# Varying a minibinder against a bacterial DUF86 protein

A protein surface that mixes hydrocarbon with charge poses a double problem. A binder must cover the nonpolar side chains while leaving the neighboring charged groups either in water or beside a suitable partner. The target here, a bacterial DUF86 domain-containing protein, presents such a surface, with isoleucines and a leucine set among lysines and carboxylates.

Target sequence: MSRSLKLYLEDILNSIRKIKSYTNQMTQAELSEDELKFDAVVYNLQIIGEATKNIPEDIRDRQIHIEWKKIIALRNIITHAYFSIDDEIVWDIIQTKLDPLKTCIELILKTENLEDNNEL

Starting minibinder, 85 residues: QSLAELVLNGESWGGSPDAAAVMYAGIVLDMPDDDEEITDEDLDEMIEELEEMMRNLSDSEKGRAYREMLEKAREKVKRIRRRRQ

A model of the two together, with the target as the first chain:
């Protein structure tokens, strides 16, 4: 049970890292024109949404500054409207939502005692 | 404040009414079928809000795709509502 939660939390962090790497120093217009990177970003947003759904609600409820329902809804938006996703939604997430989420997930790993000792 | 009011009146991701509607539908589609905290009155309100959002979607290829998603969300809420009767 706790190892499954740890894996979901790590999936979120890995996908955030990938999105930030793919979009480093890009503008919104450059991302919108780069179909390969845009698709890679959207794919990782779907991973984030799926993994977030698996975080127990009582754990999510302790982090009231994160808009959990909207993050989870990304999976449904991508699944149901992939070819119609607004570039503006994707760009806003990259610019304003990923860093707070990353910090939150790192805190959950720590407070749930799920961090690996680097010595292991 | 209703879920629709929170999504429509607060800062929405992407900033447009269409984006707010699609976000609302996405949240509804993730809703558990058996959430006991959601009242029948909440379900009725969700149906009305989804119908209003569908009426207000822009006339575009993206609006048509978003309408389909809102329709799926509305049908889910209607199905849950019928099961409670």
């Amino acid at each position: 049970m706790s190892r499954s939660l740890k894996l979901y939390l790590e999936d979120i962090l890995n996908s955030i890292r990938k999105i930030k790497s793919y979009t480093n120093q890009m503008t919104q217009a450059e991302l919108s024109e780069d179909e390969l990177k845009f698709d890679a970003v959207v794919y990782n947003l779907q991973i984030i949404g799926e993994a977030t759904k698996n975080i127990p609600e009582d754990i999510r409820d302790r982090q009231i500054h994160i808009e959990w329902k909207k993050i989870i809804a990304l999976r449904n938006i991508i699944t149901h409207a992939y070819f119609s996703i607004d570039d503006e939604i994707v760009w806003d997430i990259i610019q304003t939502k990923l860093d707070p989420l990353k910090t939150c997930i790192e805190l959950i790993l720590k407070t749930e005692n799920l961090e690996d000792n680097n010595e292991l | 404040q209703s879920l629709a009011e929170l999504v429509l009146n607060g800062e929405s991701w992407g900033g447009s009414p269409d984006a707010a509607a699609v976000m609302y539908a996405g949240i509804v589609l993730d809703m558990p079928d058996d959430d006991e905290e959601i009242t029948d009155e909440d379900l009725d309100e969700m149906i009305e809000e989804l119908e209003e959002m569908m009426r207000n979607l822009s006339d575009s290829e993206k609006g048509r795709a978003y309408r389909e998603m809102l329709e799926k969300a509305r049908e889910k809420v209607k199905r849950i509502r019928r099961r409670r009767q």

All structures and outcomes here are computed rather than measured, and real binding may differ.

The starting binder uses three elements. A loop carrying E11, W13 and G14 meets target residues including E67, K70 and D92. Helix 2, from A19 to D30, crosses target I89, I77 and K70 and reaches target K53. Helix 4 brings K62, Y66 and M69 against the target's stretch from N76 to D86. Each step mutates the template, meaning the best binder so far.

## Step 1: E11A + I27E

If E11A + I27E is introduced, binding is predicted to weaken, so the template stays. Beforehand, the E11 backbone hydrogen-bonds to target K70, and I27 rests against target K69 and K70. The variant cannot be placed reliably. Glutamate might seem suited to lysine neighbors, but it may cover their hydrocarbon stems poorly; the alanine could equally be responsible.

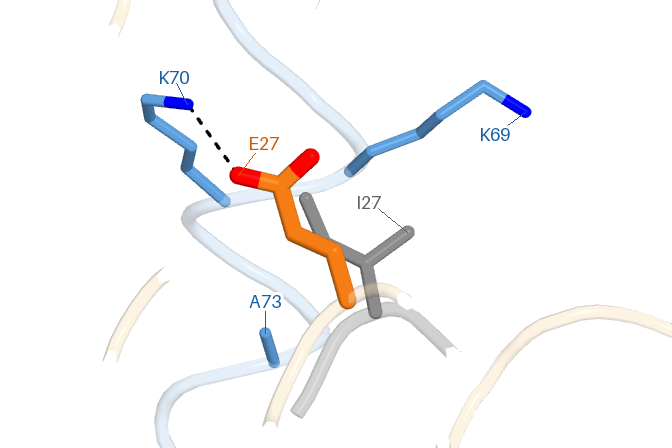
I27E beside target K69, K70 and A73, with the old side chain gray, the new one orange and target residues blue. Dashes in these pictures mark polar contacts in a single prediction; the text goes by what most predictions agree on, which may be fewer bonds.

## Step 2: S12F

Modeled next is S12F, which appears to impair binding and is dropped. Loop residue S12 only grazes target D92, and with phenylalanine no dependable complex emerges. A large ring may be hard to accommodate in this part of the loop.

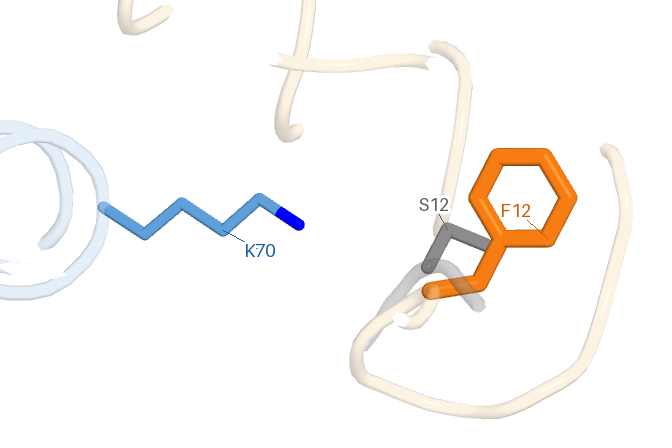
S12F with target K70.

## Step 3: M23F

For M23F, predicted binding improves greatly, and the variant becomes the template. In helix 2, M23 lies against target K70 and I77. Phenylalanine keeps both and also reaches target L74 and I89, suggesting that its broad, rigid ring fills this nonpolar patch more completely. Elsewhere, W13 gives up target L74, and Y66 gains packing against target D86.

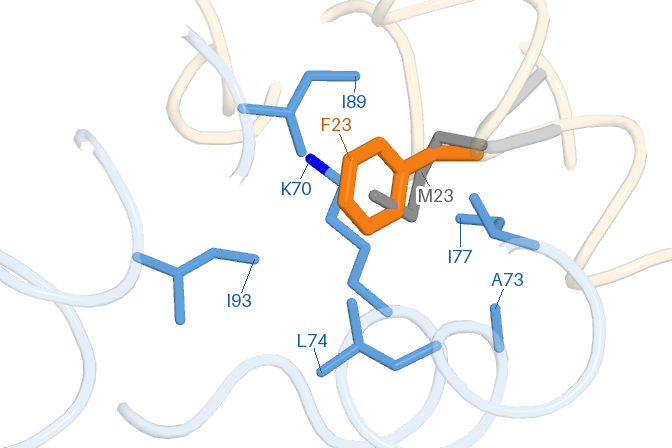
M23F among target K70, L74, I77 and I89.

## Step 4: E11P + M69I

If the binder receives E11P + M69I, weaker binding is expected; neither is kept. Proline retains the backbone hydrogen bond to target K70 but loses E11's bond to target E67 and its salt bridge with target K97. In helix 4, M69 spans target N76, I77 and H80, of which the shorter isoleucine reaches only I77. Either change could account for the decline.

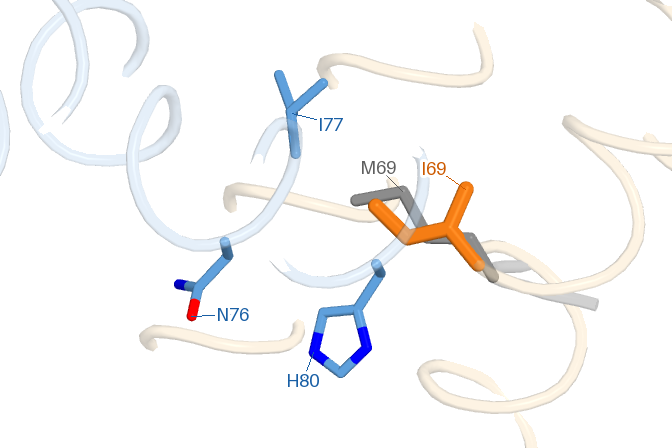
M69I beside target N76, I77 and H80.

## Step 5: G14K

When modeled, G14K appears to impair binding severely, and glycine stays. The G14 backbone hydrogen-bonds to target D92. Lysine could in principle pair with that carboxylate, yet the variant has no convincing bound arrangement. The loop may depend on glycine's small size or its unusual range of backbone angles.

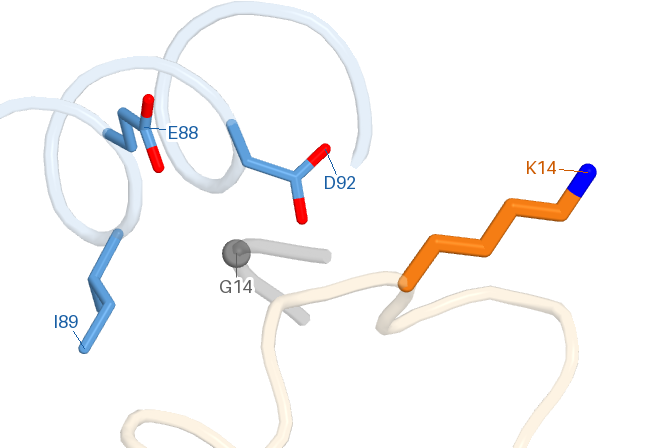
G14K, laid onto the earlier design's pose, with target E88, I89 and D92.

## Step 6: G26P

With G26P, predicted binding deteriorates sharply, and the template stands. G26 lies in helix 2, its backbone hydrogen-bonded to target N76. The variant's placement is uncertain, but proline adds bulk and lacks the amide hydrogen that a helix uses, so it probably disrupts this close approach.

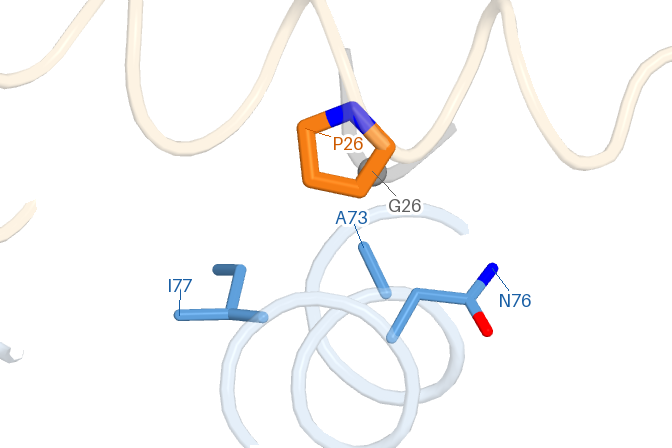
G26P near target A73, N76 and I77.

## Step 7: V22L

If V22L is introduced, binding is expected to stay about the same, and valine is retained. Both side chains contact target I77 from helix 2, so the extra carbon finds no new partner. Y66 loses its packing against target D86, at little apparent cost.

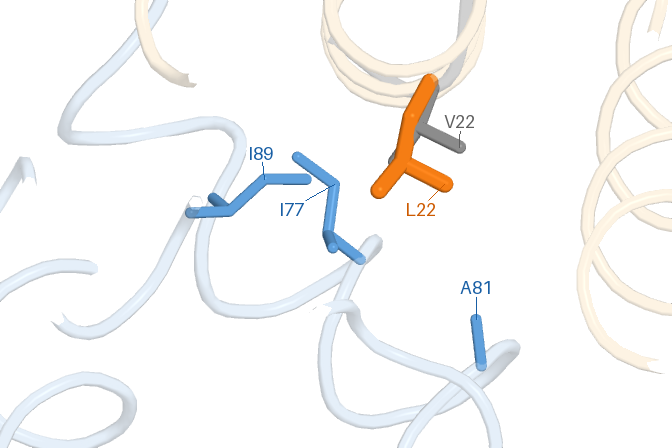
V22L with target I77, A81 and I89.

## Step 8: F23H + I27M

The modeled pair F23H + I27M appears to impair binding greatly and is set aside. In the template, F23 covers target K70, L74, I77 and I89, while I27 meets target K69. No trustworthy contacts are available for the variant. Placing histidine's polar nitrogens against hydrocarbon is a plausible penalty, although the methionine may contribute.

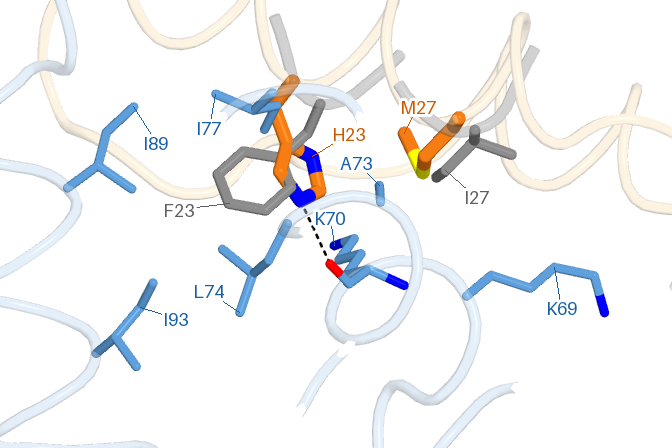
F23H + I27M with target K69, K70, L74, I77 and I89.

## Step 9: E11R + W13E

For E11R + W13E, computed binding falls far below that of the template, which remains. W13 ordinarily hydrogen-bonds to target E67 and nestles among target K70, I71, I93 and K97. Glutamate offers much less nonpolar surface, while arginine reverses the charge that pairs E11 with target K97. Both may matter, but the variant yields no reliable complex to inspect.

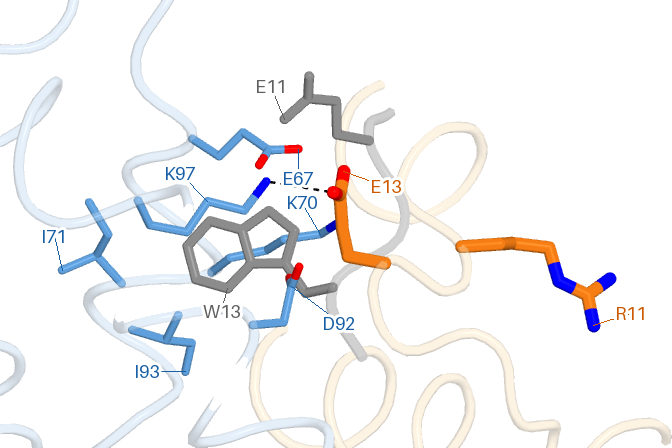
E11R + W13E among target E67, K70, I71, I93 and K97.

## Step 10: F23I + K72E

If F23I + K72E is made, binding is predicted to weaken, and the pair is discarded. Isoleucine holds target K70 and I77 but loses target L74 and I89, although W13 recovers the leucine contact. Binder K72 scarcely reaches target H80, whereas glutamate packs and hydrogen-bonds there. That gain seemingly fails to offset the missing ring and Y66's reduced contact with target D86.

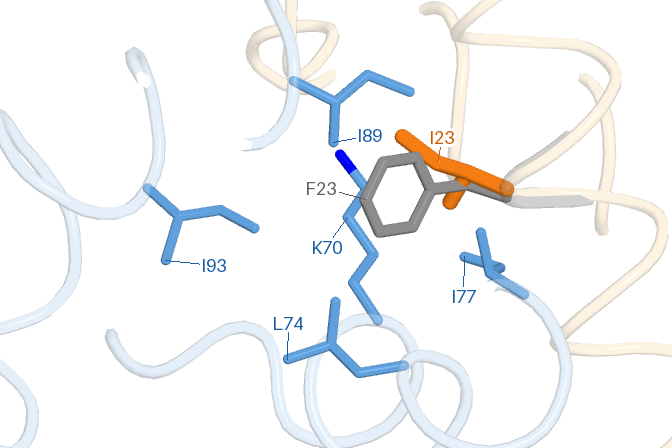
F23I among target K70, L74, I77 and I89.

## Step 11: N9G + A20E

Modeled here is N9G + A20E, which appears to enhance binding; both enter the template. Neither original residue has a steady target contact. Afterward, G9 just brushes target E67 and K70, and E20 in helix 2 still has no partner. Binder L8, however, gains a backbone hydrogen bond to target K70. Glycine may let the loop adjust, though the two mutations' contributions cannot be separated.

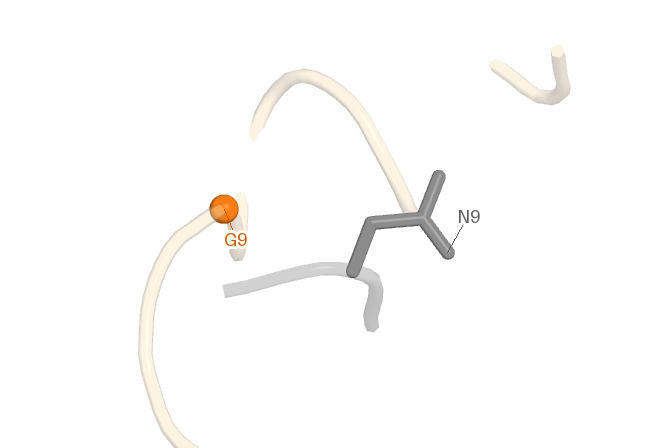
N9G, with the old binder laid onto the new pose and no target residue close enough to draw.

## Step 12: V22M + I27T

With V22M + I27T, predicted binding deteriorates greatly, so neither is adopted. Binder position 22 still contacts target I77, and position 27 still meets target K69. The losses appear in the loop, where L8, W13 and G14 lose hydrogen bonds to target K70, E67 and D92, respectively. Altered side chains on helix 2 may shift how the whole binder sits.

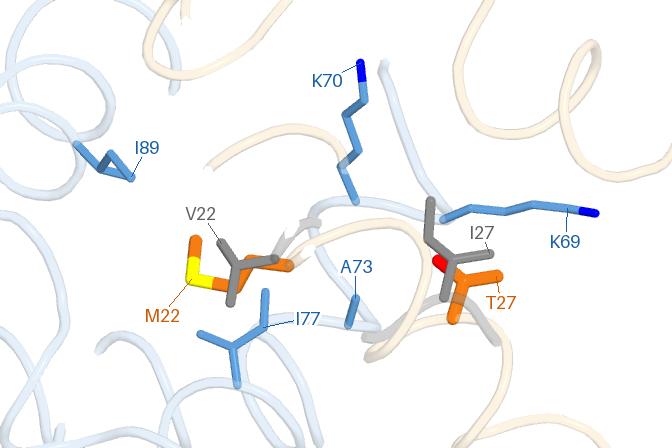
V22M + I27T with target K69, K70, I77 and I89.

## Step 13: M69I

If M69I is introduced alone, predicted binding stays about the same, and the template keeps methionine. Isoleucine contacts target I77 and H80 but not N76, and K62 loses its packing against target S84. This tolerance points toward E11P as the liability in step 4, although the template has since changed.

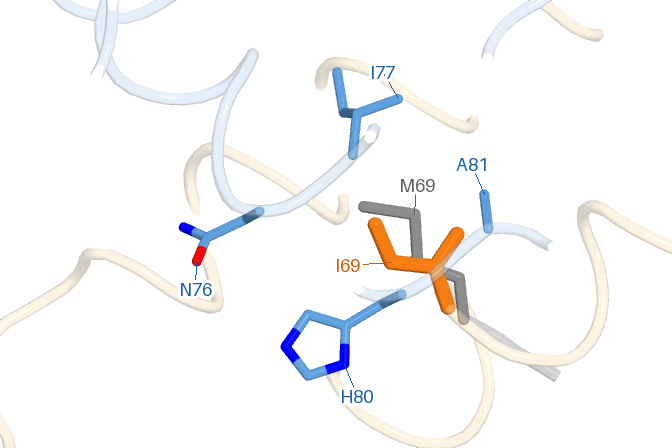
M69I with target N76, I77, H80 and A81.

## Step 14: Y66S + K72N

In the model, Y66S + K72N appears to impair binding severely and is rejected. Y66 lies against target A81 and D86, hydrogen-bonding to the latter and to the target backbone at S84 and D86. Serine merely skims target S84. Asparagine loses K72's contact with target H80, and G14's bond to target D92 also disappears, though D30 and M69 gain contacts. Removing the tyrosine's network is the likeliest cause.

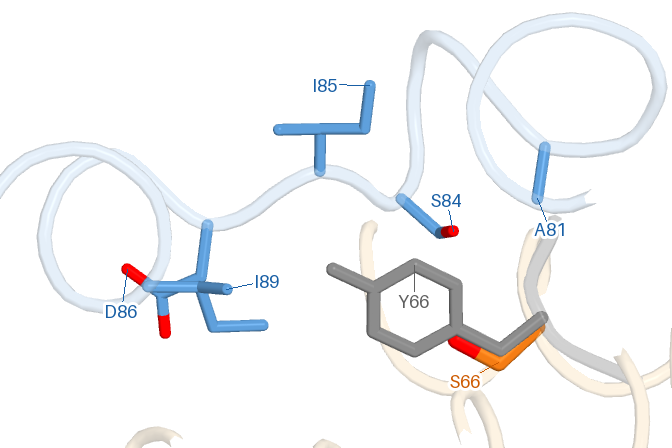
Y66S beside target A81, S84, I85 and D86.

## Step 15: V22M + F23I

For V22M + F23I, predicted binding declines, leaving the template unchanged. Isoleucine again loses the ring's contacts with target L74 and I89. Methionine keeps target I77 and picks up target I89, but coverage from the neighboring position apparently does not replace phenylalanine.

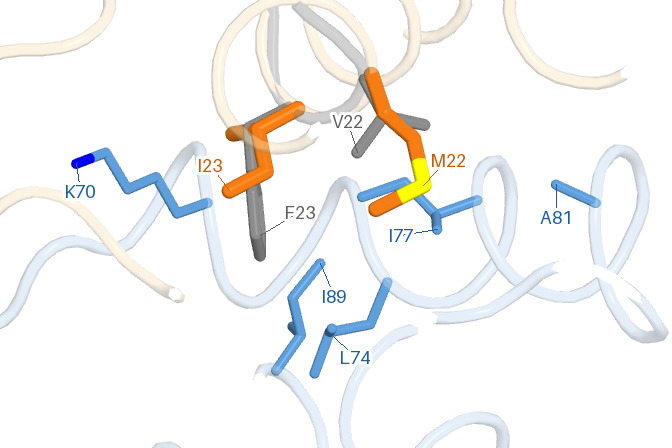
V22M + F23I among target K70, L74, I77 and I89.

## Step 16: A19L + V22L

If A19L + V22L is introduced, binding is expected to weaken; neither is carried forward. A19 in helix 2 touches target I89, but the larger leucine has no steady contact, while L22 stays on target I77. F23 also loses target I89, E11 its salt bridge, and G14 its hydrogen bond. Since V22L alone is tolerated in step 7, bulk at binder position 19 is the stronger suspect.

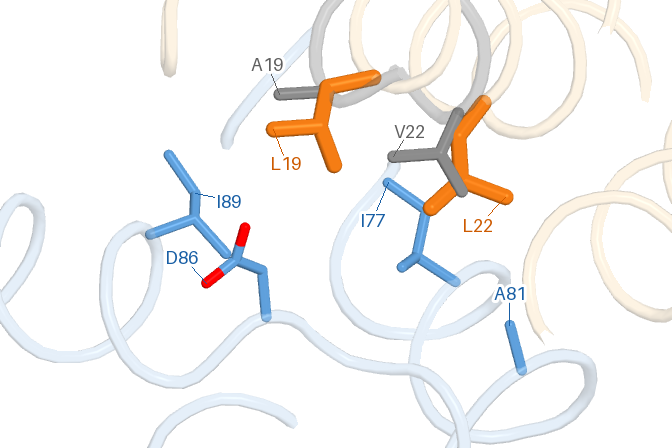
A19L + V22L with target I77, A81, D86 and I89.

## Step 17: E11Y + D30N

The next modeled pair, E11Y + D30N, appears to impair binding greatly and is not retained. Tyrosine preserves the backbone bond to target K70 but forfeits the salt bridge with target K97. Asparagine trades D30's salt bridge with target K53 for hydrogen bonds to target N76 and the backbone of target I72. These neutral bonds seem a poor exchange for the lost ion pairs.

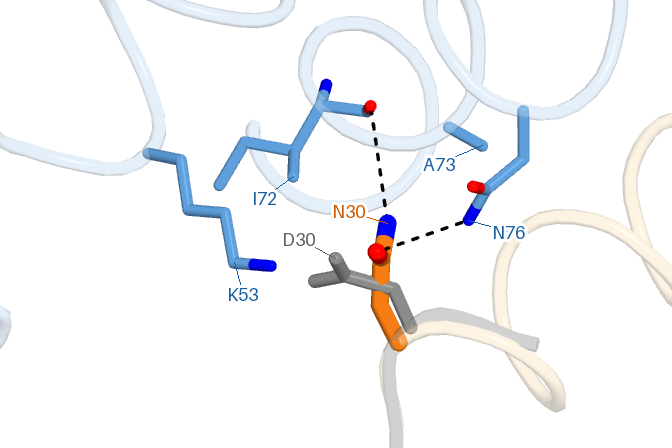
D30N near target K53, I72 and N76.

## Step 18: L6K + K72V

With L6K + K72V, predicted binding improves, and both mutations join the template. Binder position 6, in helix 1, has no steady target contact before or after. Binder K72 rests against target H80, which valine hardly reaches. The contacts do not explain the gain.

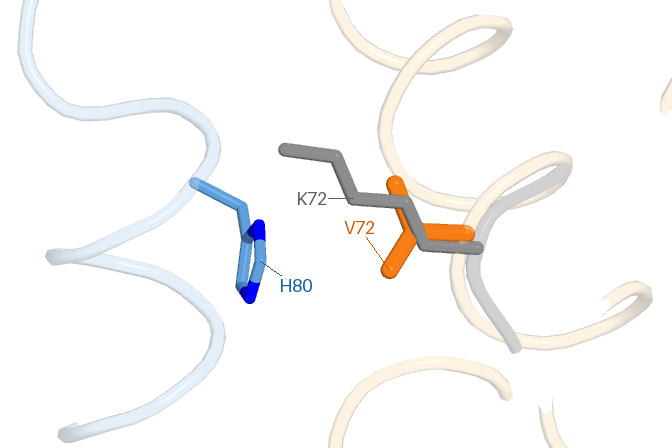
K72V beside target H80.

## Step 19: E11Q + M69E

If E11Q + M69E is introduced, binding is predicted to weaken greatly, and the template holds. Glutamine keeps the backbone bond to target K70 but loses the one to target E67 and the salt bridge with target K97. Glutamate retains M69's contacts with target I77 and H80, probably at the cost of placing charge against hydrocarbon. L29 also loses target H80; new contacts from L8 to target K70 and D30 to target R75 apparently do not compensate.

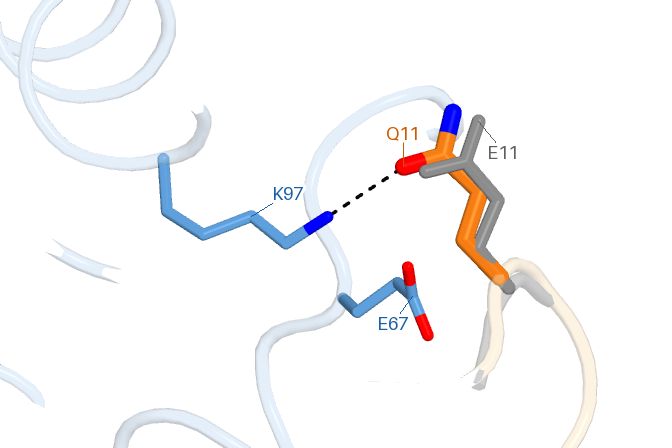
E11Q with target E67 and K97.

## The final design: L6K + N9G + A20E + M23F + K72V

The best design is the template from step 18: QSLAEKVLGGESWGGSPDAEAVFYAGIVLDMPDDDEEITDEDLDEMIEELEEMMRNLSDSEKGRAYREMLEVAREKVKRIRRRRQ

It is predicted to bind far better than the start, and its interface is modeled with confidence.

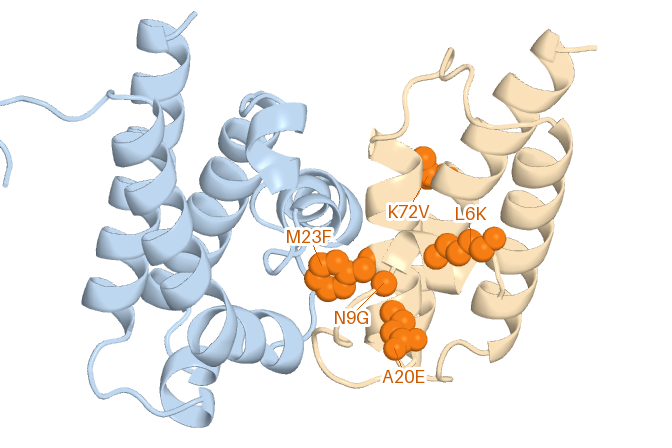
The final complex, with the target pale blue, the binder pale orange and side chains that differ from the start as orange spheres.

## What this target wants from a binder

The predictions most clearly favor phenylalanine at binder position 23, covering target L74, I77 and I89. Around it, they favor a small A19, valine or leucine at 22, and a nonpolar residue such as methionine or isoleucine at 69. Glycine is preferred at binder positions 14 and 26, where the backbone itself bonds to the target.

Evidence from paired mutations also supports keeping I27, the hydrogen-bonding aromatics W13 and Y66, and the acids E11 and D30 opposite target K97 and K53. N9G + A20E and L6K + K72V are favored as pairs, despite little direct contact. The predictions argue against bulk at binder positions 12, 14 and 19, proline at 26, smaller or polar replacements for F23, and loss of the salt bridges that flank the nonpolar center.